A proline, one of a pair on a loop between helices, is the landmark of this site on a DUF1844 domain-containing protein from an Omnitrophica bacterium. The binder is a 67-residue minibinder with three helices.

Target: MDHLSGAHEDKQRNVDVNFVNYITSLGLQALIFLGETPSPISGRTEKNLDQARILIDTLVMLQAKTRGNLNEQEDSLLTASIYELQIKYTEVIKADGFLGEEER

Starting design: SSELERLFDEVREALGRVFPGNPRAYEQYVETLAPIVRLAKGDDDDPDAEPRVSRAFRILARILRAV

Folding the sequences together gives this model.
Amino acid sequence: MDHLSGAHEDKQRNVDVNFVNYITSLGLQALIFLGETPSPISGRTEKNLDQARILIDTLVMLQAKTRGNLNEQEDSLLTASIYELQIKYTEVIKADGFLGEEER
Amino acid sequence: SSELERLFDEVREALGRVFPGNPRAYEQYVETLAPIVRLAKGDDDDPDAEPRVSRAFRILARILRAV
Repeated sequence: MDHLSGAHEDKQRNVDVNFVNYITSLGLQALIFLGETPSPISGRTEKNLDQARILIDTLVMLQAKTRGNLNEQEDSLLTASIYELQIKYTEVIKADGFLGEEER
Repeated sequence: SSELERLFDEVREALGRVFPGNPRAYEQYVETLAPIVRLAKGDDDDPDAEPRVSRAFRILARILRAV
């Protein structure tokens, strides 16, 4: 009699759809604030680097708060989101010709 | 542009892998992205719109492929 077996084989592909949608929505919003894509709602560029930073920091906070509660795919999504958006943030700051530390 | 269309195809394919058997989640996400593609392609006054959105979709594709 097998009470506890069999549930594992498909679990690693069974991401929480709400989690994936939420994380990727935050990522898209960060790309909008980075000026990389127009807002799909307003149709306008809404570049705001302070808000982009806040969203990226929110993803980092979520990573800490979800420690031990994500499967491999969910963890990879969150890790990749933070990594890619931090790199892009740095690229956008550099393209502006200023690395931010000089600001009074 | 063929690059933006190619990247949108890559994102859709990745979304299909992330949401297998969840057509509602897949469709909702594609419906969010499709206006961005149309805006970038339809903006005759901004020649940088398509390259810029292409770079954003490349990022999104890399993120989704990590899943």

All structures and outcomes here come from comparing computed predictions, not from measurements. Each candidate is made from the best design so far, called the reference, and judged against it.

## Candidate 1

Problem: Does the A25N variant hold the target more tightly?

Solution: Seemingly yes; its predicted grip is far tighter. Binder position 25, in helix 2, only grazes target Val17 and now Asn21. However, binder Tyr29 switches its hydrogen bonds from target Thr24 to Asn21, while binder Val18 eases off target Val20, so the benefit may be indirect. A25N is kept.

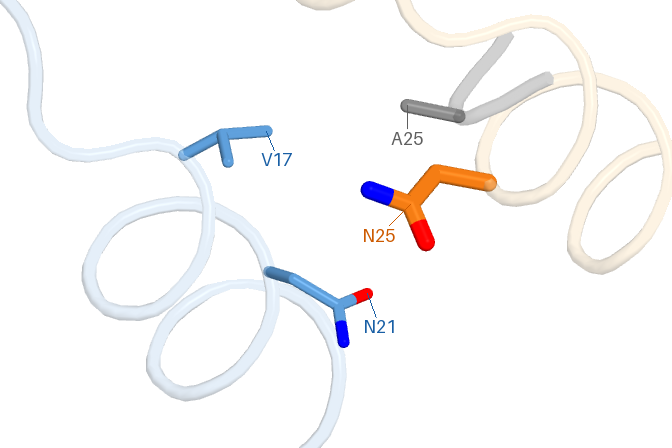
A25N beside target Val17 and Asn21, with the old side chain gray, the new one orange and target residues blue. In every panel, a dashed line is a polar contact in that particular model; the text goes by what most predictions agree on, which may be fewer bonds.

## Candidate 2

Problem: Does F19L+I36V weaken the interaction?

Solution: Yes, the modelled interaction weakens greatly. In helix 1, binder Phe19 spans target Val17, Val20 and Asn21, whereas leucine reaches only Val20. In helix 2, Val36 keeps target Pro38 but loses Pro40. Both smaller side chains cover less surface, and either could be responsible. The reference stands.

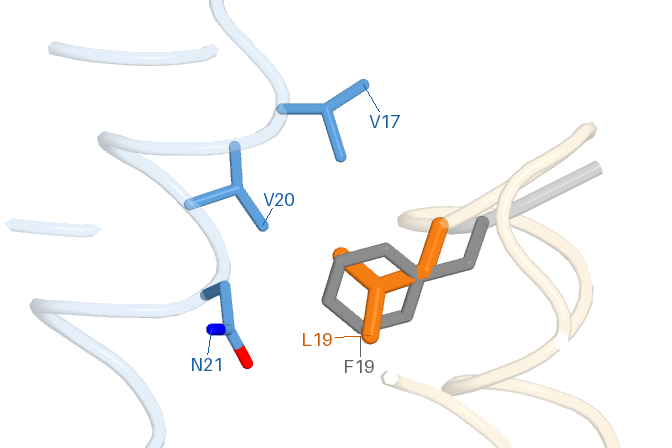
F19L with target Val17, Val20 and Asn21.

## Candidate 3

Problem: Would P20F+R52F+A56L make binding worse or better?

Solution: Far worse, by prediction, and the binder cannot be placed reliably. Its loop residue Pro20 has no steady contact to lose. In helix 3, though, Arg52 and Ala56 normally rest against target Glu36, and phenylalanine cannot reproduce the arginine's hydrogen bond to the target Gly35 backbone. None is kept.

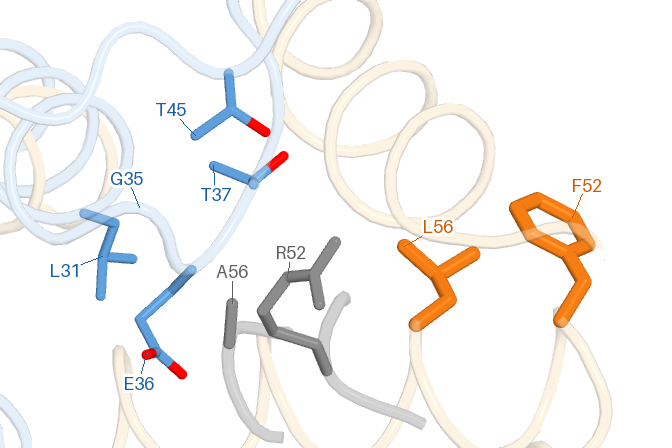
R52F and A56L laid onto the reference pose, near target Leu31, Gly35, Glu36 and Thr37.

## Candidate 4

Problem: Where does P20S+P35T belong: stronger binder, weaker binder or no change?

Solution: Stronger binder, as modelled. Binder position 20 still has no steady partner, while Thr35 in helix 2 meets target Pro40, a contact the proline lacks. Removing a proline may also steady the helix, but neither mutation is tested alone. Both join the reference.

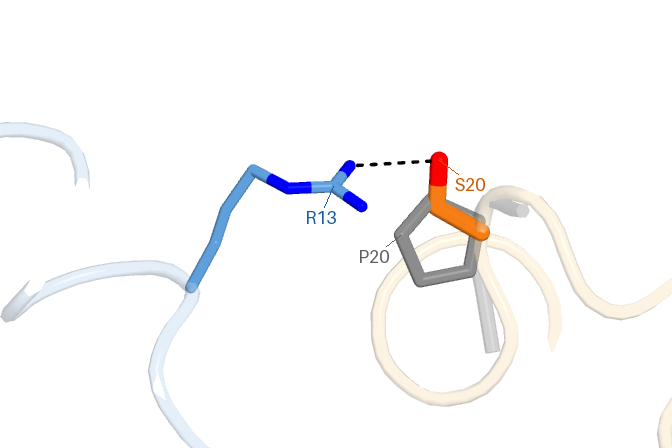
P20S with target Arg13.

## Candidate 5

Problem: Is N25S a gain or a loss for binding?

Solution: Seemingly neither; the prediction is a wash. Serine brushes target Asn21 but no longer Val17. Binder Tyr29 picks up target Ser25, and binder Val53 loses target Thr37. Either small polar residue appears acceptable, and Asn25 stays.

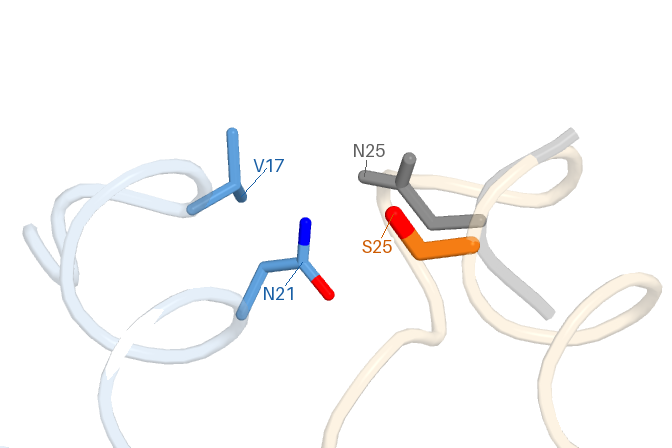
N25S with target Val17 and Asn21.

## Candidate 6

Problem: Does R52K+V53I cost us anything?

Solution: Yes, predicted binding drops. In helix 3, Ile53 adds target Pro38 to the existing Thr37 contact. But Lys52 only skims target Gly35 and Glu36, losing the backbone hydrogen bond, perhaps because lysine lacks arginine's reach. Both are dropped.

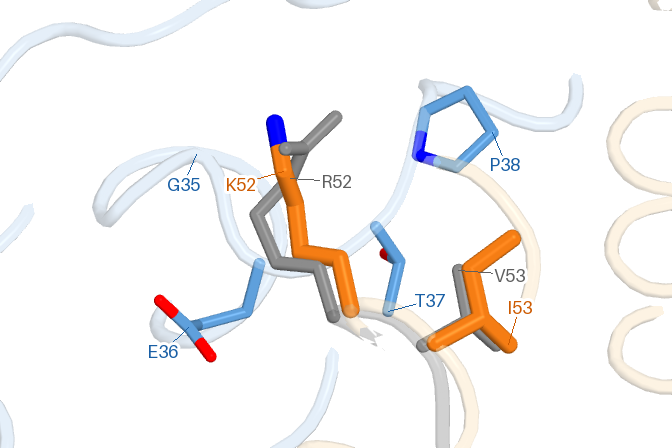
V53I and R52K with target Gly35, Glu36, Thr37 and Pro38.

## Candidate 7

Problem: Does the Y29E variant hold on more tightly?

Solution: Seemingly not; its modelled grip loosens. In this reference, binder Tyr29 in helix 2 lies against target Thr24 and Leu28 and hydrogen-bonds to the Thr24 backbone. Glutamate bonds to target Ser25 instead, which probably cannot repay the lost ring packing. Tyr29 stays.

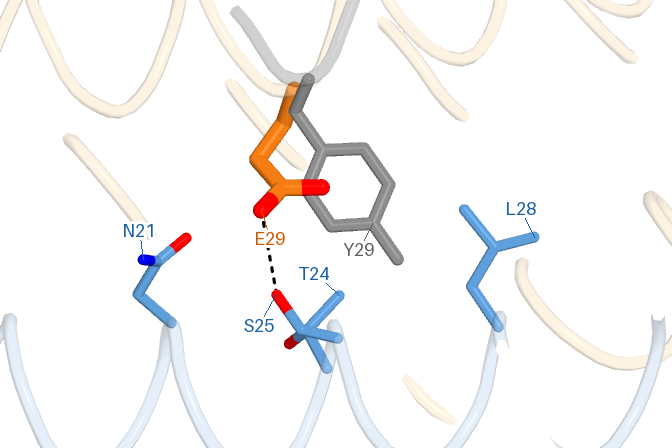
Y29E with target Asn21, Thr24, Ser25 and Leu28.

## Candidate 8

Problem: Does L39N+V53E+I59N weaken the interaction?

Solution: Yes, severely in the prediction, which finds no trustworthy arrangement. In the reference, binder Leu39 covers target Pro38 and Gly43, binder Val53 meets target Thr37, and binder Ile59 meets target Leu31 and Lys88. Turning all three polar plausibly strips hydrophobic packing from helices 2 and 3. The reference stands.

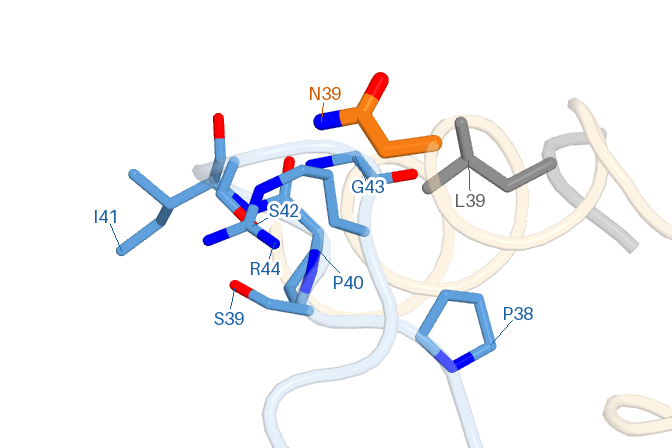
L39N laid onto the reference pose, beside the target stretch from Pro38 to Arg44.

## Candidate 9

Problem: Would N22H+I36W+V67A make binding worse or better?

Solution: Better, as computed. Binder Ile36 touches target Thr37, Pro38 and Pro40. Tryptophan gives up Pro40 but reaches target Leu28 and Ile32 and hydrogen-bonds to the Pro38 backbone, its broad ring bridging helix and loop. The binder's loop residue His22 and terminal Ala67 retain target Val17 and Leu77, respectively.

Elsewhere, binder Asn25 gains a hydrogen bond to target Asn21, while binder Val53 and Ala56 leave the target loop. Trp36 shows the largest contact change, but its contribution is not isolated. All three mutations are kept.

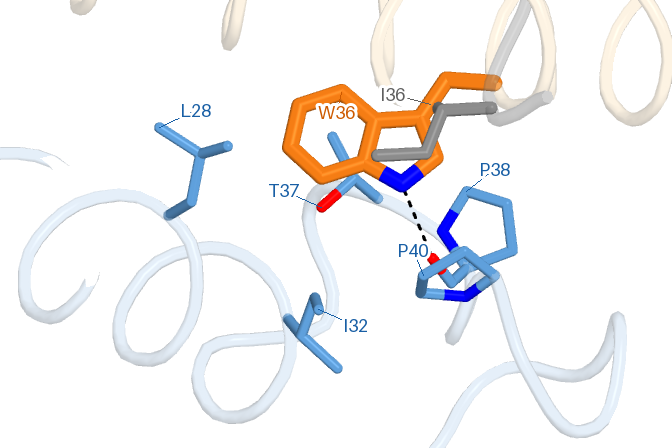
I36W with target Leu28, Ile32, Thr37, Pro38 and Pro40.

## Candidate 10

Problem: Which bin fits F19L+L60F+R62Y: stronger, weaker or unchanged?

Solution: Much weaker, by prediction. Binder Leu19 merely grazes target Val17 and Val20, where phenylalanine covers both plus Asn21 and Thr24. In helix 3, Phe60 keeps target Leu28 but trades Leu31 for Thr24, and Tyr62 touches target Glu84 without arginine's salt bridge. Lost packing and charge pairing may both matter. None is kept.

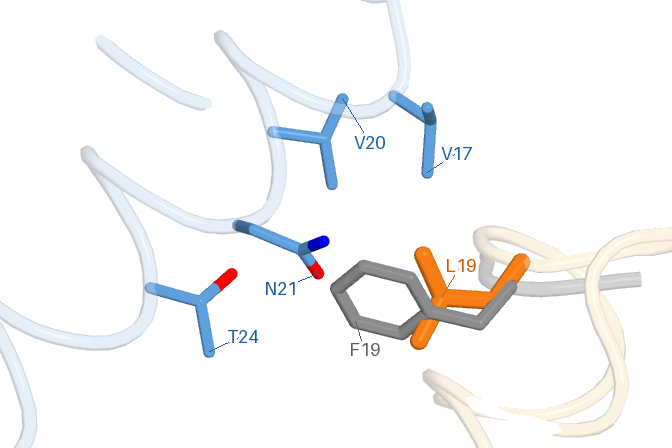
F19L with target Val17, Val20, Asn21 and Thr24.

## Candidate 11

Problem: Is Y29W a gain or a loss?

Solution: A predicted loss. Tryptophan still contacts target Thr24, Ser25 and Leu28 and hydrogen-bonds to Asn21, but loses tyrosine's bonds to the Asn21 and Ser25 backbone. Binder Asn25 also loses its hydrogen bond. The tyrosine hydroxyl seems to fit this helix in a way a bigger ring cannot, and Tyr29 stays.

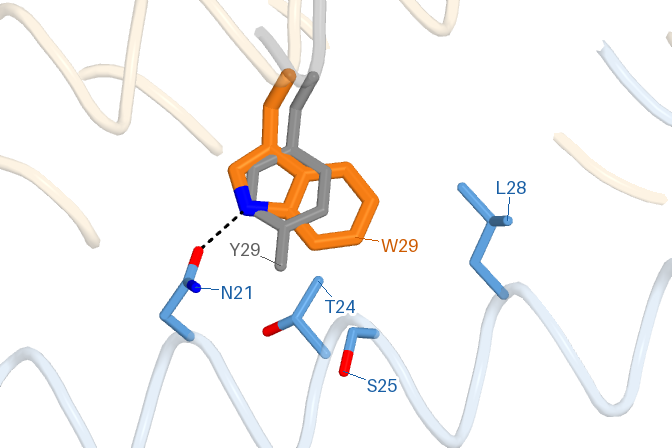
Y29W with target Asn21, Thr24, Ser25 and Leu28.

## Candidate 12

Problem: Does L39F+A56V cost any binding?

Solution: Yes, modelled binding falls. Binder Phe39 adds target Pro40 to Pro38 and Gly43. Binder position 56 moves from target Leu31 to Glu36 and Thr37, and binder Arg52 loses its bond to target Gly35. Extra bulk may disturb the fit against the loop. Both are dropped.

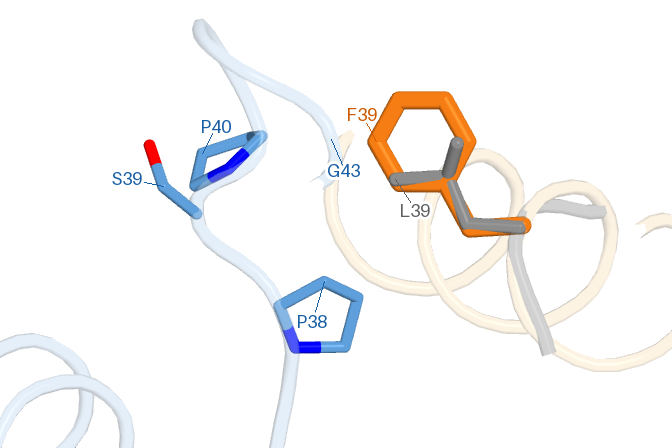
L39F with target Pro38, Ser39, Pro40 and Gly43.

## Candidate 13

Problem: Does A56D+L60F+R62Y grip the target more tightly?

Solution: Seemingly not; the predicted grip is far looser, and the binder shifts position. The three mutated sites lose their contacts with target Leu28, Leu31 and Glu84, including the salt bridge. Aspartate plausibly sits poorly between the target's nonpolar Leu31 and acidic Glu36, though the other mutations may share the blame. The reference stands.

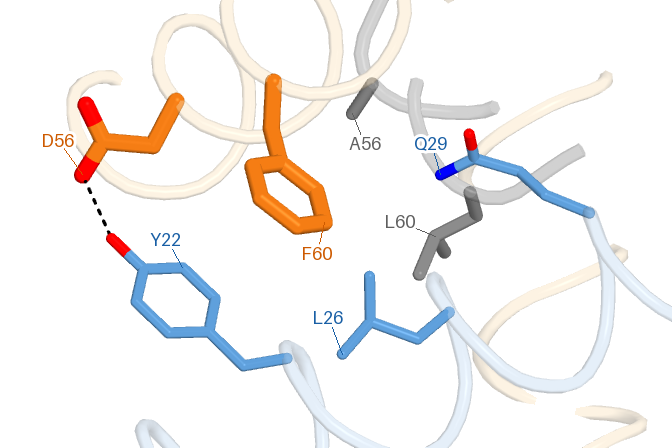
A56D and L60F, with the old binder laid onto the new pose, near target Tyr22, Leu26 and Gln29.

## Candidate 14

Problem: Does L39I weaken the interaction?

Solution: No, the computed interaction is essentially unaffected. Isoleucine covers target Pro38 and Gly43 just as leucine does, suggesting that this spot tolerates different branching at the same size. Binder Leu39 stays.

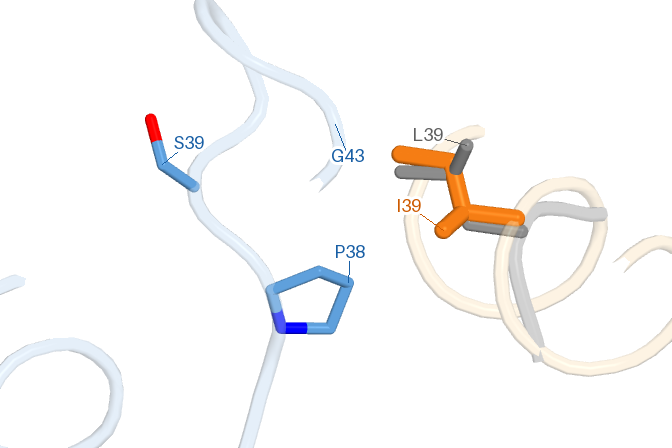
L39I with target Pro38, Ser39 and Gly43.

## Candidate 15

Problem: Would Y29N+A56K+I63H make binding worse or better?

Solution: Far worse, as predicted, with no dependable placement. The mutations remove the binder's Tyr29 ring, put a long charged chain where alanine meets target Leu31, and replace the isoleucine lying against target Ser81 and Glu84. Any could hurt, and none is kept.

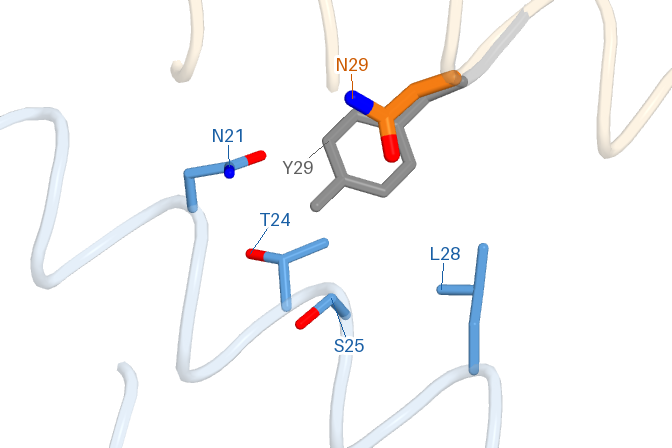
Y29N laid onto the reference pose, with target Asn21, Thr24, Ser25 and Leu28.

## Candidate 16

Problem: Does V18Q+A56I sort as stronger, weaker or unchanged?

Solution: Weaker, as modelled. In helix 1, Gln18 improves on valine's faint contact with target Val20 and hydrogen-bonds to Thr24. Binder Ile56 extends beyond target Leu31 to Glu36 and Thr37. Yet binder Phe19 loses target Thr24, binder Ile59 loses target Leu31, and binder Arg52 loses its backbone bond. The new contacts may displace more useful ones. Both mutations are dropped.

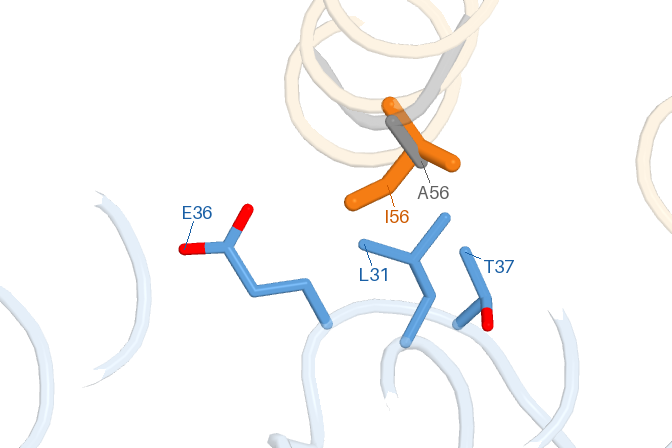
A56I with target Leu31, Glu36 and Thr37.

## Candidate 17

Problem: Is G21K+I59Y+L64Q a gain or a loss?

Solution: A large predicted loss. Binder loop position 21 has no steady contact either way. In helix 3, Tyr59 keeps target Leu31 but exchanges Lys88 for Glu84 and Leu85. Binder Gln64 hydrogen-bonds to target Thr24, which leucine only brushes, and binder Ile63 slides from target Ser81 to Leu77 and Ala80. These contacts do not readily explain so large a drop. The reference stands.

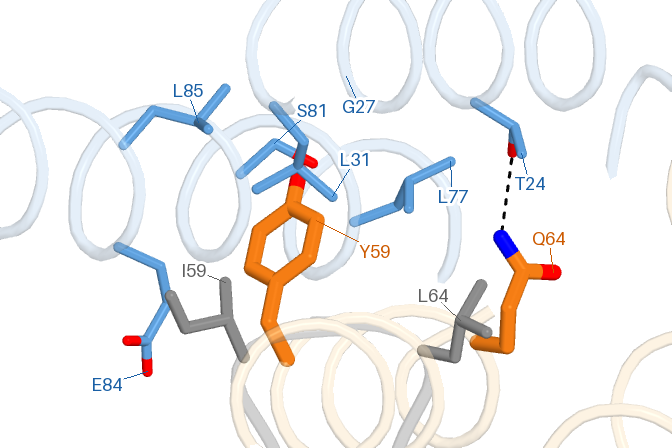
I59Y and L64Q with target Thr24, Leu31, Leu77, Ser81, Glu84 and Leu85.

## What the predictions favor

The best design is candidate 9, which carries P20S+N22H+A25N+P35T+I36W+V67A and is predicted to bind far better than the start.

Final design: SSELERLFDEVREALGRVFSGHPRNYEQYVETLATWVRLAKGDDDDPDAEPRVSRAFRILARILRAA

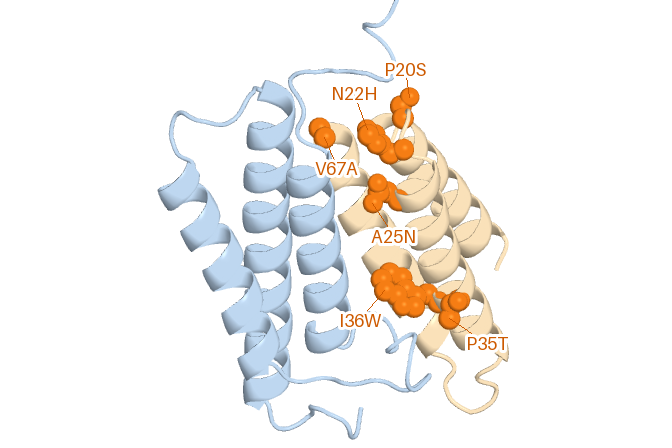
The final complex, target pale blue and binder pale orange, with side chains that differ from the start as orange spheres.

Along the target helix from Val17 to Leu28, the predictions favor tyrosine at binder position 29, supplying both packing and hydrogen bonds, and a small polar residue, asparagine or serine, at 25. Single mutations support these choices. Binder Phe19 also appears preferable to leucine, though only combined mutations test it.

At the target loop around Pro38, leucine and isoleucine serve about equally at binder position 39. The remaining preferences are inferred from grouped mutations: binder Thr35 and Trp36 against that loop, binder Arg52 bonding to the target Gly35 backbone, and binder Arg62 pairing with target Glu84. Around target Leu31, the favored binder keeps a small alanine at 56 and aliphatic side chains at 59 and 60.

The predictions discourage bulk or charge at binder position 56, polar replacements for hydrophobic contacts, and extra packing that comes at the expense of hydrogen bonds to the target's backbone.